# Minibinder mutations against a *Dreissena polymorpha* C1q domain-containing protein

The target was a C1q domain-containing protein from *Dreissena polymorpha*.

Target sequence: MHFPTVISNEGNAYNPNTGHFTAPVNGLYYFTVQICQNPNYFINFYIEKGDASMSGATRLSNAMSHGNGYSCTTSSTSVKLHWNEHVLVLMASQYDNSVIYESTDARNQFTGTLIQEV

Starting binder: HEEEKLPQLKNALGILKNALLVRDSLEEEEEDLEGSGDDAEEEREEIAEMKSLIAEKAAEAIEKIEQFSDEEIAAALQ

Backbone model:
Amino acid sequence: MHFPTVISNEGNAYNPNTGHFTAPVNGLYYFTVQICQNPNYFINFYIEKGDASMSGATRLSNAMSHGNGYSCTTSSTSVKLHWNEHVLVLMASQYDNSVIYESTDARNQFTGTLIQEV
Amino acid sequence: HEEEKLPQLKNALGILKNALLVRDSLEEEEEDLEGSGDDAEEEREEIAEMKSLIAEKAAEAIEKIEQFSDEEIAAALQ
Repeated sequence: MHFPTVISNEGNAYNPNTGHFTAPVNGLYYFTVQICQNPNYFINFYIEKGDASMSGATRLSNAMSHGNGYSCTTSSTSVKLHWNEHVLVLMASQYDNSVIYESTDARNQFTGTLIQEV
Repeated sequence: HEEEKLPQLKNALGILKNALLVRDSLEEEEEDLEGSGDDAEEEREEIAEMKSLIAEKAAEAIEKIEQFSDEEIAAALQ
């Protein structure tokens, strides 16, 4: 999934073209994601880590949601990453663009923070 | 003038498509949990609850879609 509205990209670890966060150093990282949805849709999404191809990716977290109105759902995880490991948000396959709600009052965000270099 | 029919039909079709896609994803997760025993019971319950809600919302979307002609439905699927 791509997050075209980038609020913070410290160290330029996030690539908006691929939707991947790439660990700039070995360390313990904290990720949070917020996905906002249009009314009456279901969302099911994961935070996953892997190499650049995401082949054999490891699922780190999951969130599922539905609502009759606009809603936002947040998922968070901490994880130890090696240099150059990738992290992304995977939506349940084949979401179309009408499912995700974006506005000044509802922001879709993917944030990665280095807690401690190791 | 009445509300535009095409946006309402496209919305109902989109809701149905989304519901069916998420249902298929959850059925795959259920298969992955087969044989996991009690350790996965809470996860299986959450999936079952969500699938029940999906069925309800899919049925509602189908009811709305059925108010449109086959021609209107075909045009909306272009």

All structures and binding outcomes here were computed, and none was measured.

## Step 1: I54A

The binder's I54, in helix 2, rested against the target's loop residue F42. Shortening it to alanine gave a poorer predicted binder, which could not be placed reliably on the target. Alanine probably left too little hydrophobic surface against the ring. The starting design remained the incumbent, the best design so far.

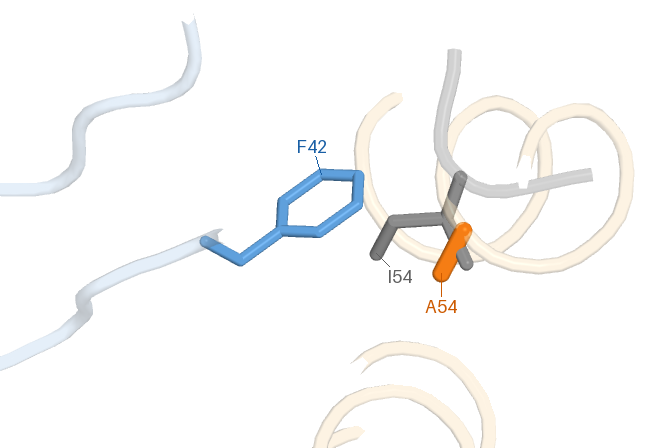
I54A beside the target's F42, with the old side chain gray, the new one orange and target residues blue. Throughout, dashed lines are the polar contacts of just the one model drawn; the discussion ignores those that don't recur across predictions.

## Step 2: A19I

A19, in helix 1, also touched the target's F42. Isoleucine here was predicted to be harmful and was dropped. No dependable binding mode emerged, perhaps because the branched side chain needed more room than the site offered.

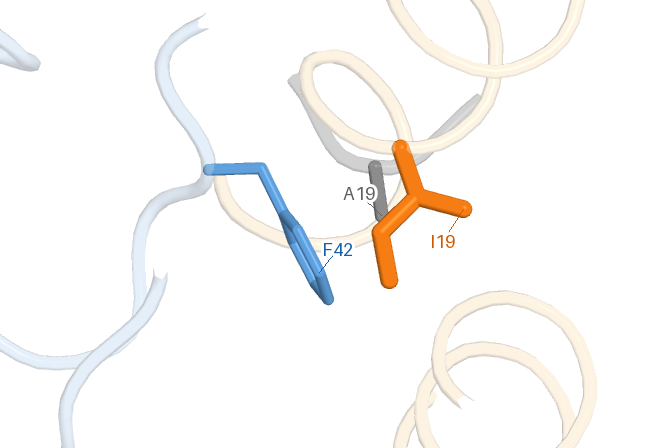
A19I beside the target's F42.

## Step 3: L21H and M50L

L21, in helix 1, grazed the target's S93 and Q94, while M50, in helix 2, lay against its F42, M64 and S65. The double mutant was a much poorer predicted binder and was discarded. Its placement was uncertain. Leucine may have lacked methionine's reach and flexibility, but the histidine could also have been responsible.

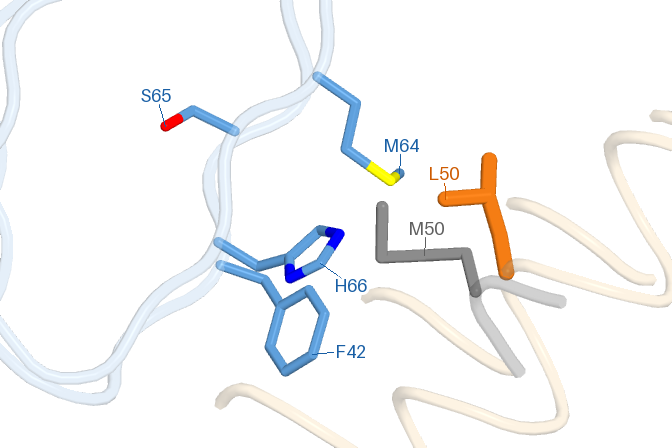
M50L with the target's F42, M64, S65 and H66.

## Step 4: L53K and A61Q

In helix 2, L53 contacted the target's F42 and H66, whereas A61 had no consistent partner. Together the mutations were predicted to be helpful, and both entered the incumbent.

K53 kept the F42 contact, plausibly through the hydrocarbon part of lysine, but lost H66. Q61 had no partner either. Nearby, the binder's K57 gained packing and a hydrogen bond with the target's N40. That may explain the improvement, though neither mutation could be credited alone.

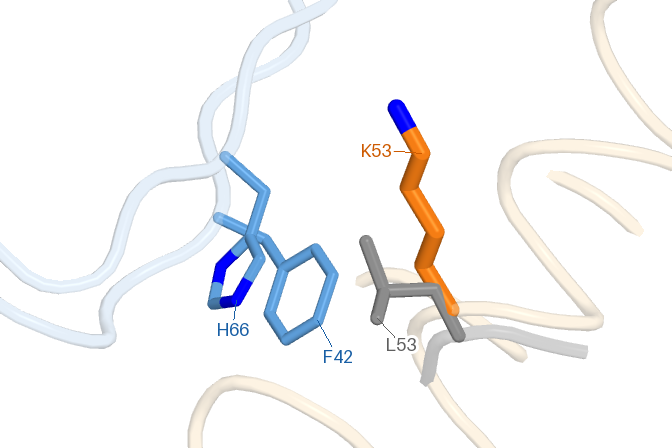
L53K with the target's F42 and H66.

## Step 5: E29R and K53M

E29, in helix 1, hydrogen-bonded to the target's strand residues N44 and Y46 and leaned on the Y46 ring. The binder's K53 touched the target's F42. The pair was predicted to be harmless but no real help, so the incumbent stayed.

M53 preserved the F42 contact. R29 gave up the hydrogen bonds and lay against the target's R59, bringing like charges together. The contacts did not explain why this cost so little, though one mutation may have offset the other.

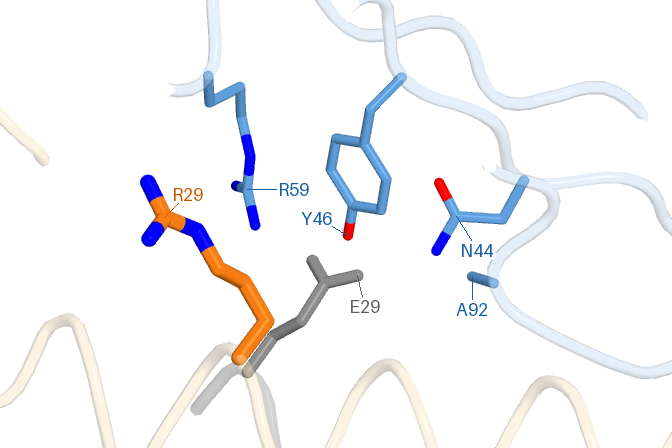
E29R with the target's N44, Y46, R59 and A92.

## Step 6: A19E

This mutation put glutamate in place of the binder's alanine next to the target's F42. It was predicted to be very harmful and was rejected. The complex had no trustworthy arrangement. Since isoleucine had also fared badly, crowding was the likely common cause, and burying a charge may have added to the penalty.

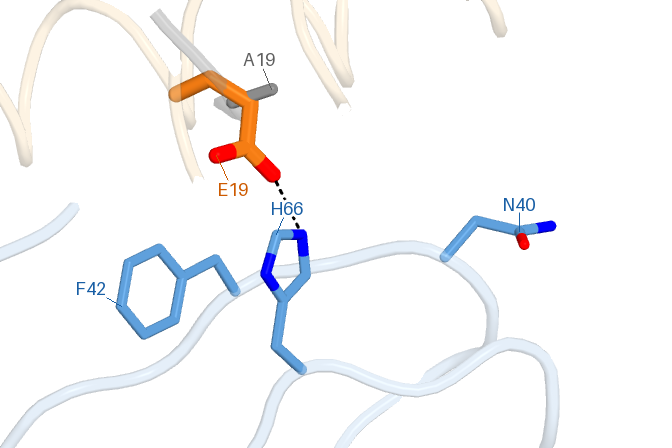
A19E with the target's N40, F42 and H66.

## Step 7: L21N and S36L

In the incumbent, L21 rested on the target's Q94, while S36, also in helix 1, made no lasting contact. The result was a better predicted binder, and both mutations were carried forward.

N21 only brushed the target's S93 and Q94, and L36 found no partner, so the contacts did not account for the gain. Asparagine may have suited the polar loop, or leucine may have steadied the helix.

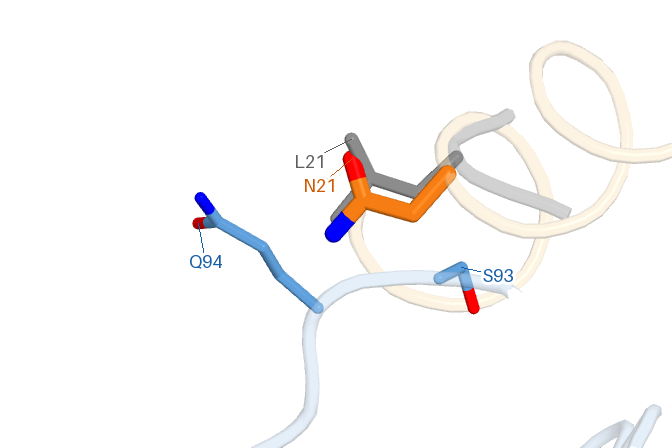
L21N with the target's S93 and Q94.

## Step 8: A55E

A55, in helix 2, had no regular contact with the target. Glutamate was predicted to make essentially no difference and was not kept. It too stayed out of the interface, which probably explained the tolerance.

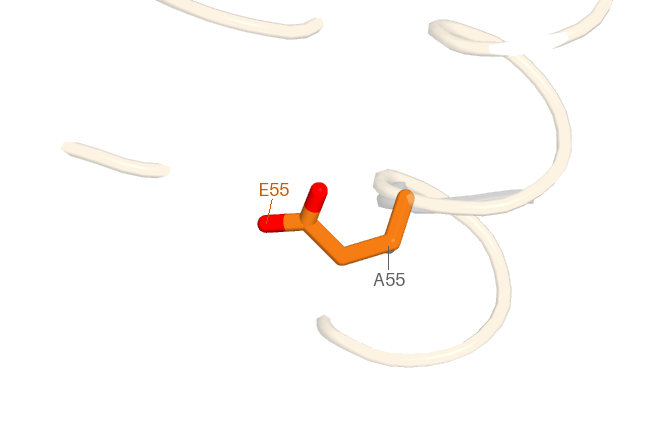
A55E, with no target residue close enough to be drawn.

## Step 9: S25D and D38E

S25, in helix 1, touched the target's A92, while D38, in helix 2, had no stable partner. This combination made a poorer predicted binder, leaving the incumbent unchanged.

D25 lay against the target's S93 and hydrogen-bonded to its side chain and backbone, while E38 remained unengaged. However, the binder's E29 lost its packing with the target's Y46. The new bonds may not have repaid that loss and the cost of stripping water from aspartate.

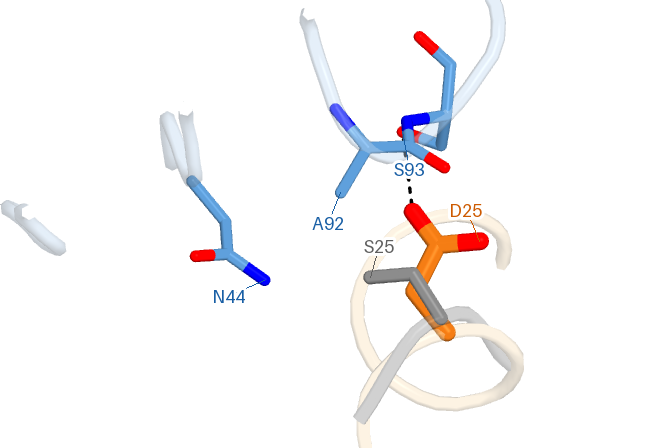
S25D with the target's N44, A92 and S93.

## Step 10: G14A and N18S

In helix 1, G14 skimmed the target's Y41. N18 contacted the target's Y41 and V99 and hydrogen-bonded to its F42 backbone. Changing both was predicted to be severely harmful, and neither mutation was retained.

The binder's position became uncertain. Serine may have been too short to reach the backbone, although alanine's added methyl group could also have crowded Y41.

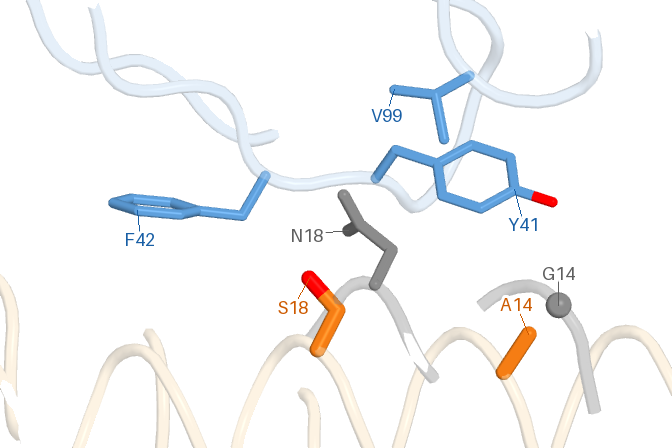
N18S and G14A with the target's Y41, F42 and V99.

## Step 11: N11S and K57R

N11, in helix 1, lightly touched the target's Y41. K57, in helix 2, hydrogen-bonded to the target's N40 and N68 and lay against its N40, F42 and H66. The variant was a far poorer predicted binder and was set aside.

S11 made no consistent contact. R57 still bonded to N68, bonded to the backbone of N40, and touched N40 and F42. It lost H66, which the binder's M50 and K53 now contacted. Arginine's broad tip may have fitted less well, but these modest shifts did not explain so large a drop.

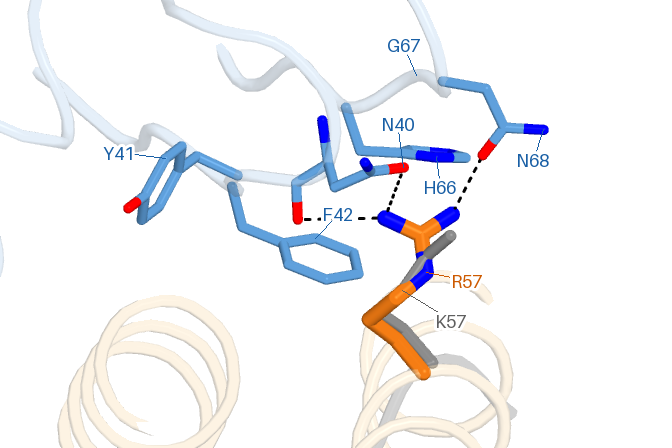
K57R with the target's N40, F42, H66 and N68 among the surrounding residues.

## Step 12: M50Y

The binder's M50 sat against the target's F42, M64 and S65. Tyrosine was predicted to be harmful, so methionine stayed.

Y50 kept those contacts and added hydrogen bonds to the backbone of the target's I43 and S65. Meanwhile, the binder's E29 lost its bond to the target's N44 and its packing with Y46. The rigid ring may have shifted the binder, gaining locally at a cost elsewhere.

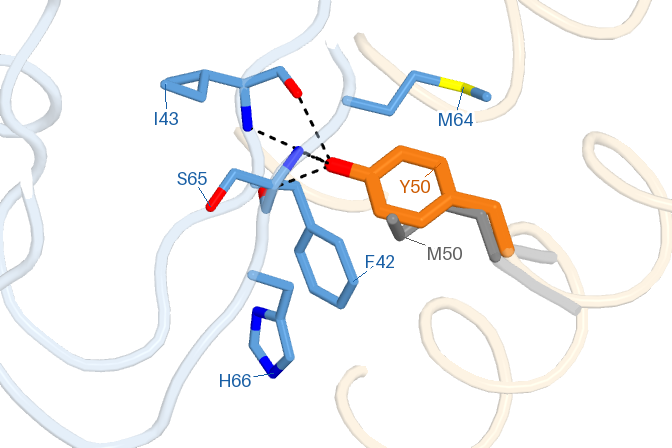
M50Y with the target's F42, I43, M64, S65 and H66.

## Step 13: N11P and E29I

The binder's N11 lay at the fringe of the target's Y41, and E29 bonded to the target's N44 and Y46 while resting on the latter. A poorer predicted binder resulted, and the incumbent stood.

P11 had no persistent contact, and I29 only grazed the target's N44, Y46 and R59. Isoleucine could not replace the hydrogen bonds, but step 5 had lost them without a net penalty. Proline's tendency to disrupt helices was another possible cause.

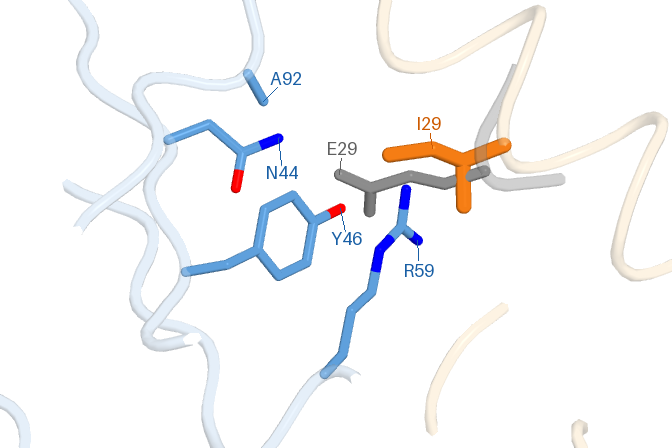
E29I with the target's N44, Y46, R59 and A92.

## Step 14: N18S and I54V

The binder's N18 bonded to the target's F42 backbone and touched its Y41 and V99, while the binder's I54 met F42 from helix 2. Shortening both was predicted to be highly harmful, and the pair was abandoned.

No reliable complex emerged. Both mutations probably loosened the hold on F42, consistent with steps 1 and 10, although N18S was never tested alone.

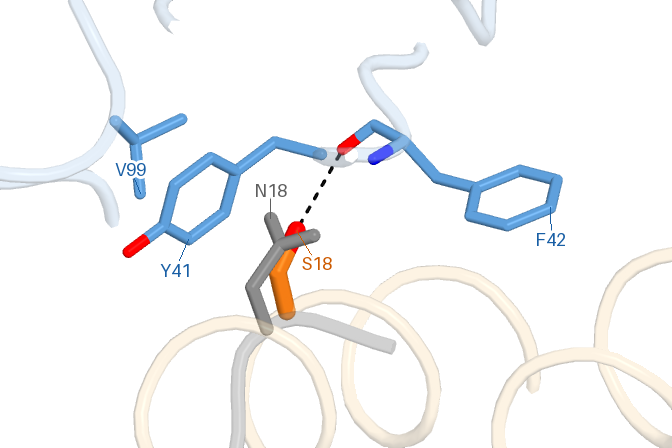
N18S with the target's Y41, F42 and V99.

## Step 15: L26S

L26, in helix 1, made only glancing contact with the target's N44 and M64. Serine produced a much poorer predicted binder and was not adopted. The variant could not be positioned with confidence. Such light contacts hardly explained this, so leucine may also have supported the binder's own fold.

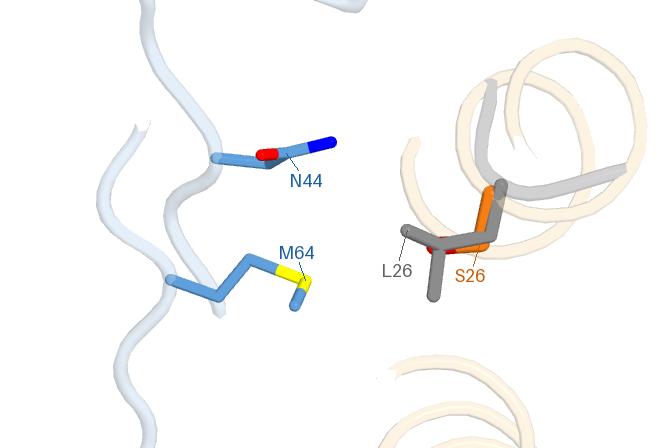
L26S, laid onto the earlier design's pose, with the target's N44 and M64.

## Step 16: D32E

D32, in helix 1, had no sustained contact with the target. Lengthening it to glutamate was predicted to be helpful, and this variant became the incumbent.

E32 formed a salt bridge with the target's strand residue R59. The charge was unchanged, so the extra methylene group probably brought the carboxylate within reach.

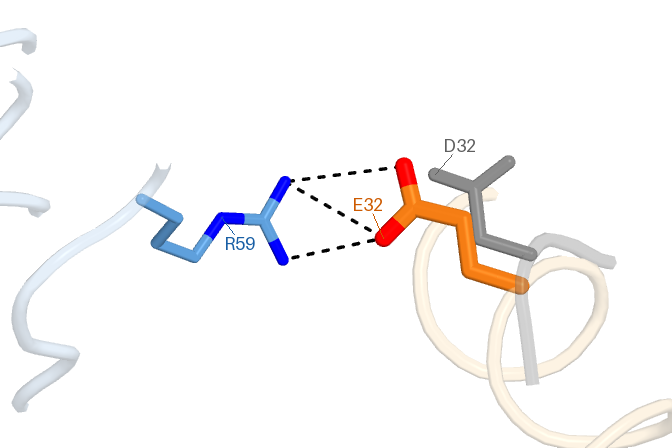
D32E with the target's R59.

## The resulting design

The best design carried L21N, D32E, S36L, L53K and A61Q. It was a far better predicted binder than the start, with a confidently modelled interface.

Final binder: HEEEKLPQLKNALGILKNALNVRDSLEEEEEELEGLGDDAEEEREEIAEMKSKIAEKAAEQIEKIEQFSDEEIAAALQ

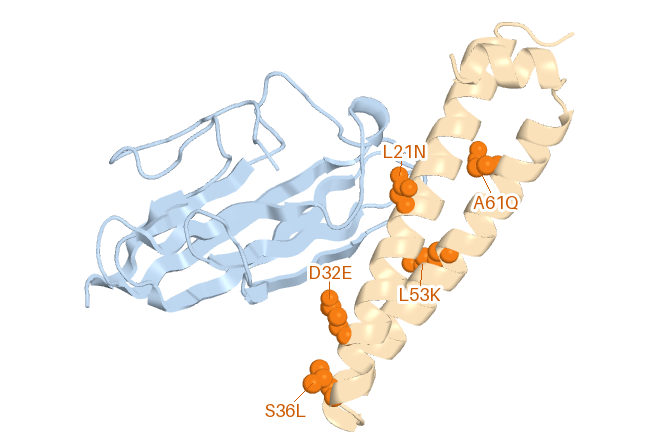
The whole final complex, with the target pale blue, the binder pale orange and side chains that differ from the start as orange spheres.

## What the target wanted from a binder

The predictions favored close packing around the target's F42, supplied by the binder's N18, A19, V22, M50, K53, I54 and K57. Position 19 appeared to need a small side chain, position 54 a sizeable hydrophobic one, and position 50 a flexible methionine. The binder's I15 covered the target's N40 and Y41, and L26, against its M64, was worth keeping hydrophobic.

Polar partners surrounded this patch. The binder's N18 and N21 bonded to the target's backbone at F42 and Q94, respectively. S25 bonded to the target's N44, E29 to its N44 and Y46, and K57 to its N40 and N68. The clearest single gain came from a glutamate at binder position 32, long enough to reach the target's R59.

The predictions disfavored enlarging the binder's A19, shrinking I54, making L26 small and polar, or putting tyrosine at position 50. They also went against N18S and K57R, though only in combination with other mutations. Extra hydrogen bonds brought no predicted benefit when established contacts were lost elsewhere.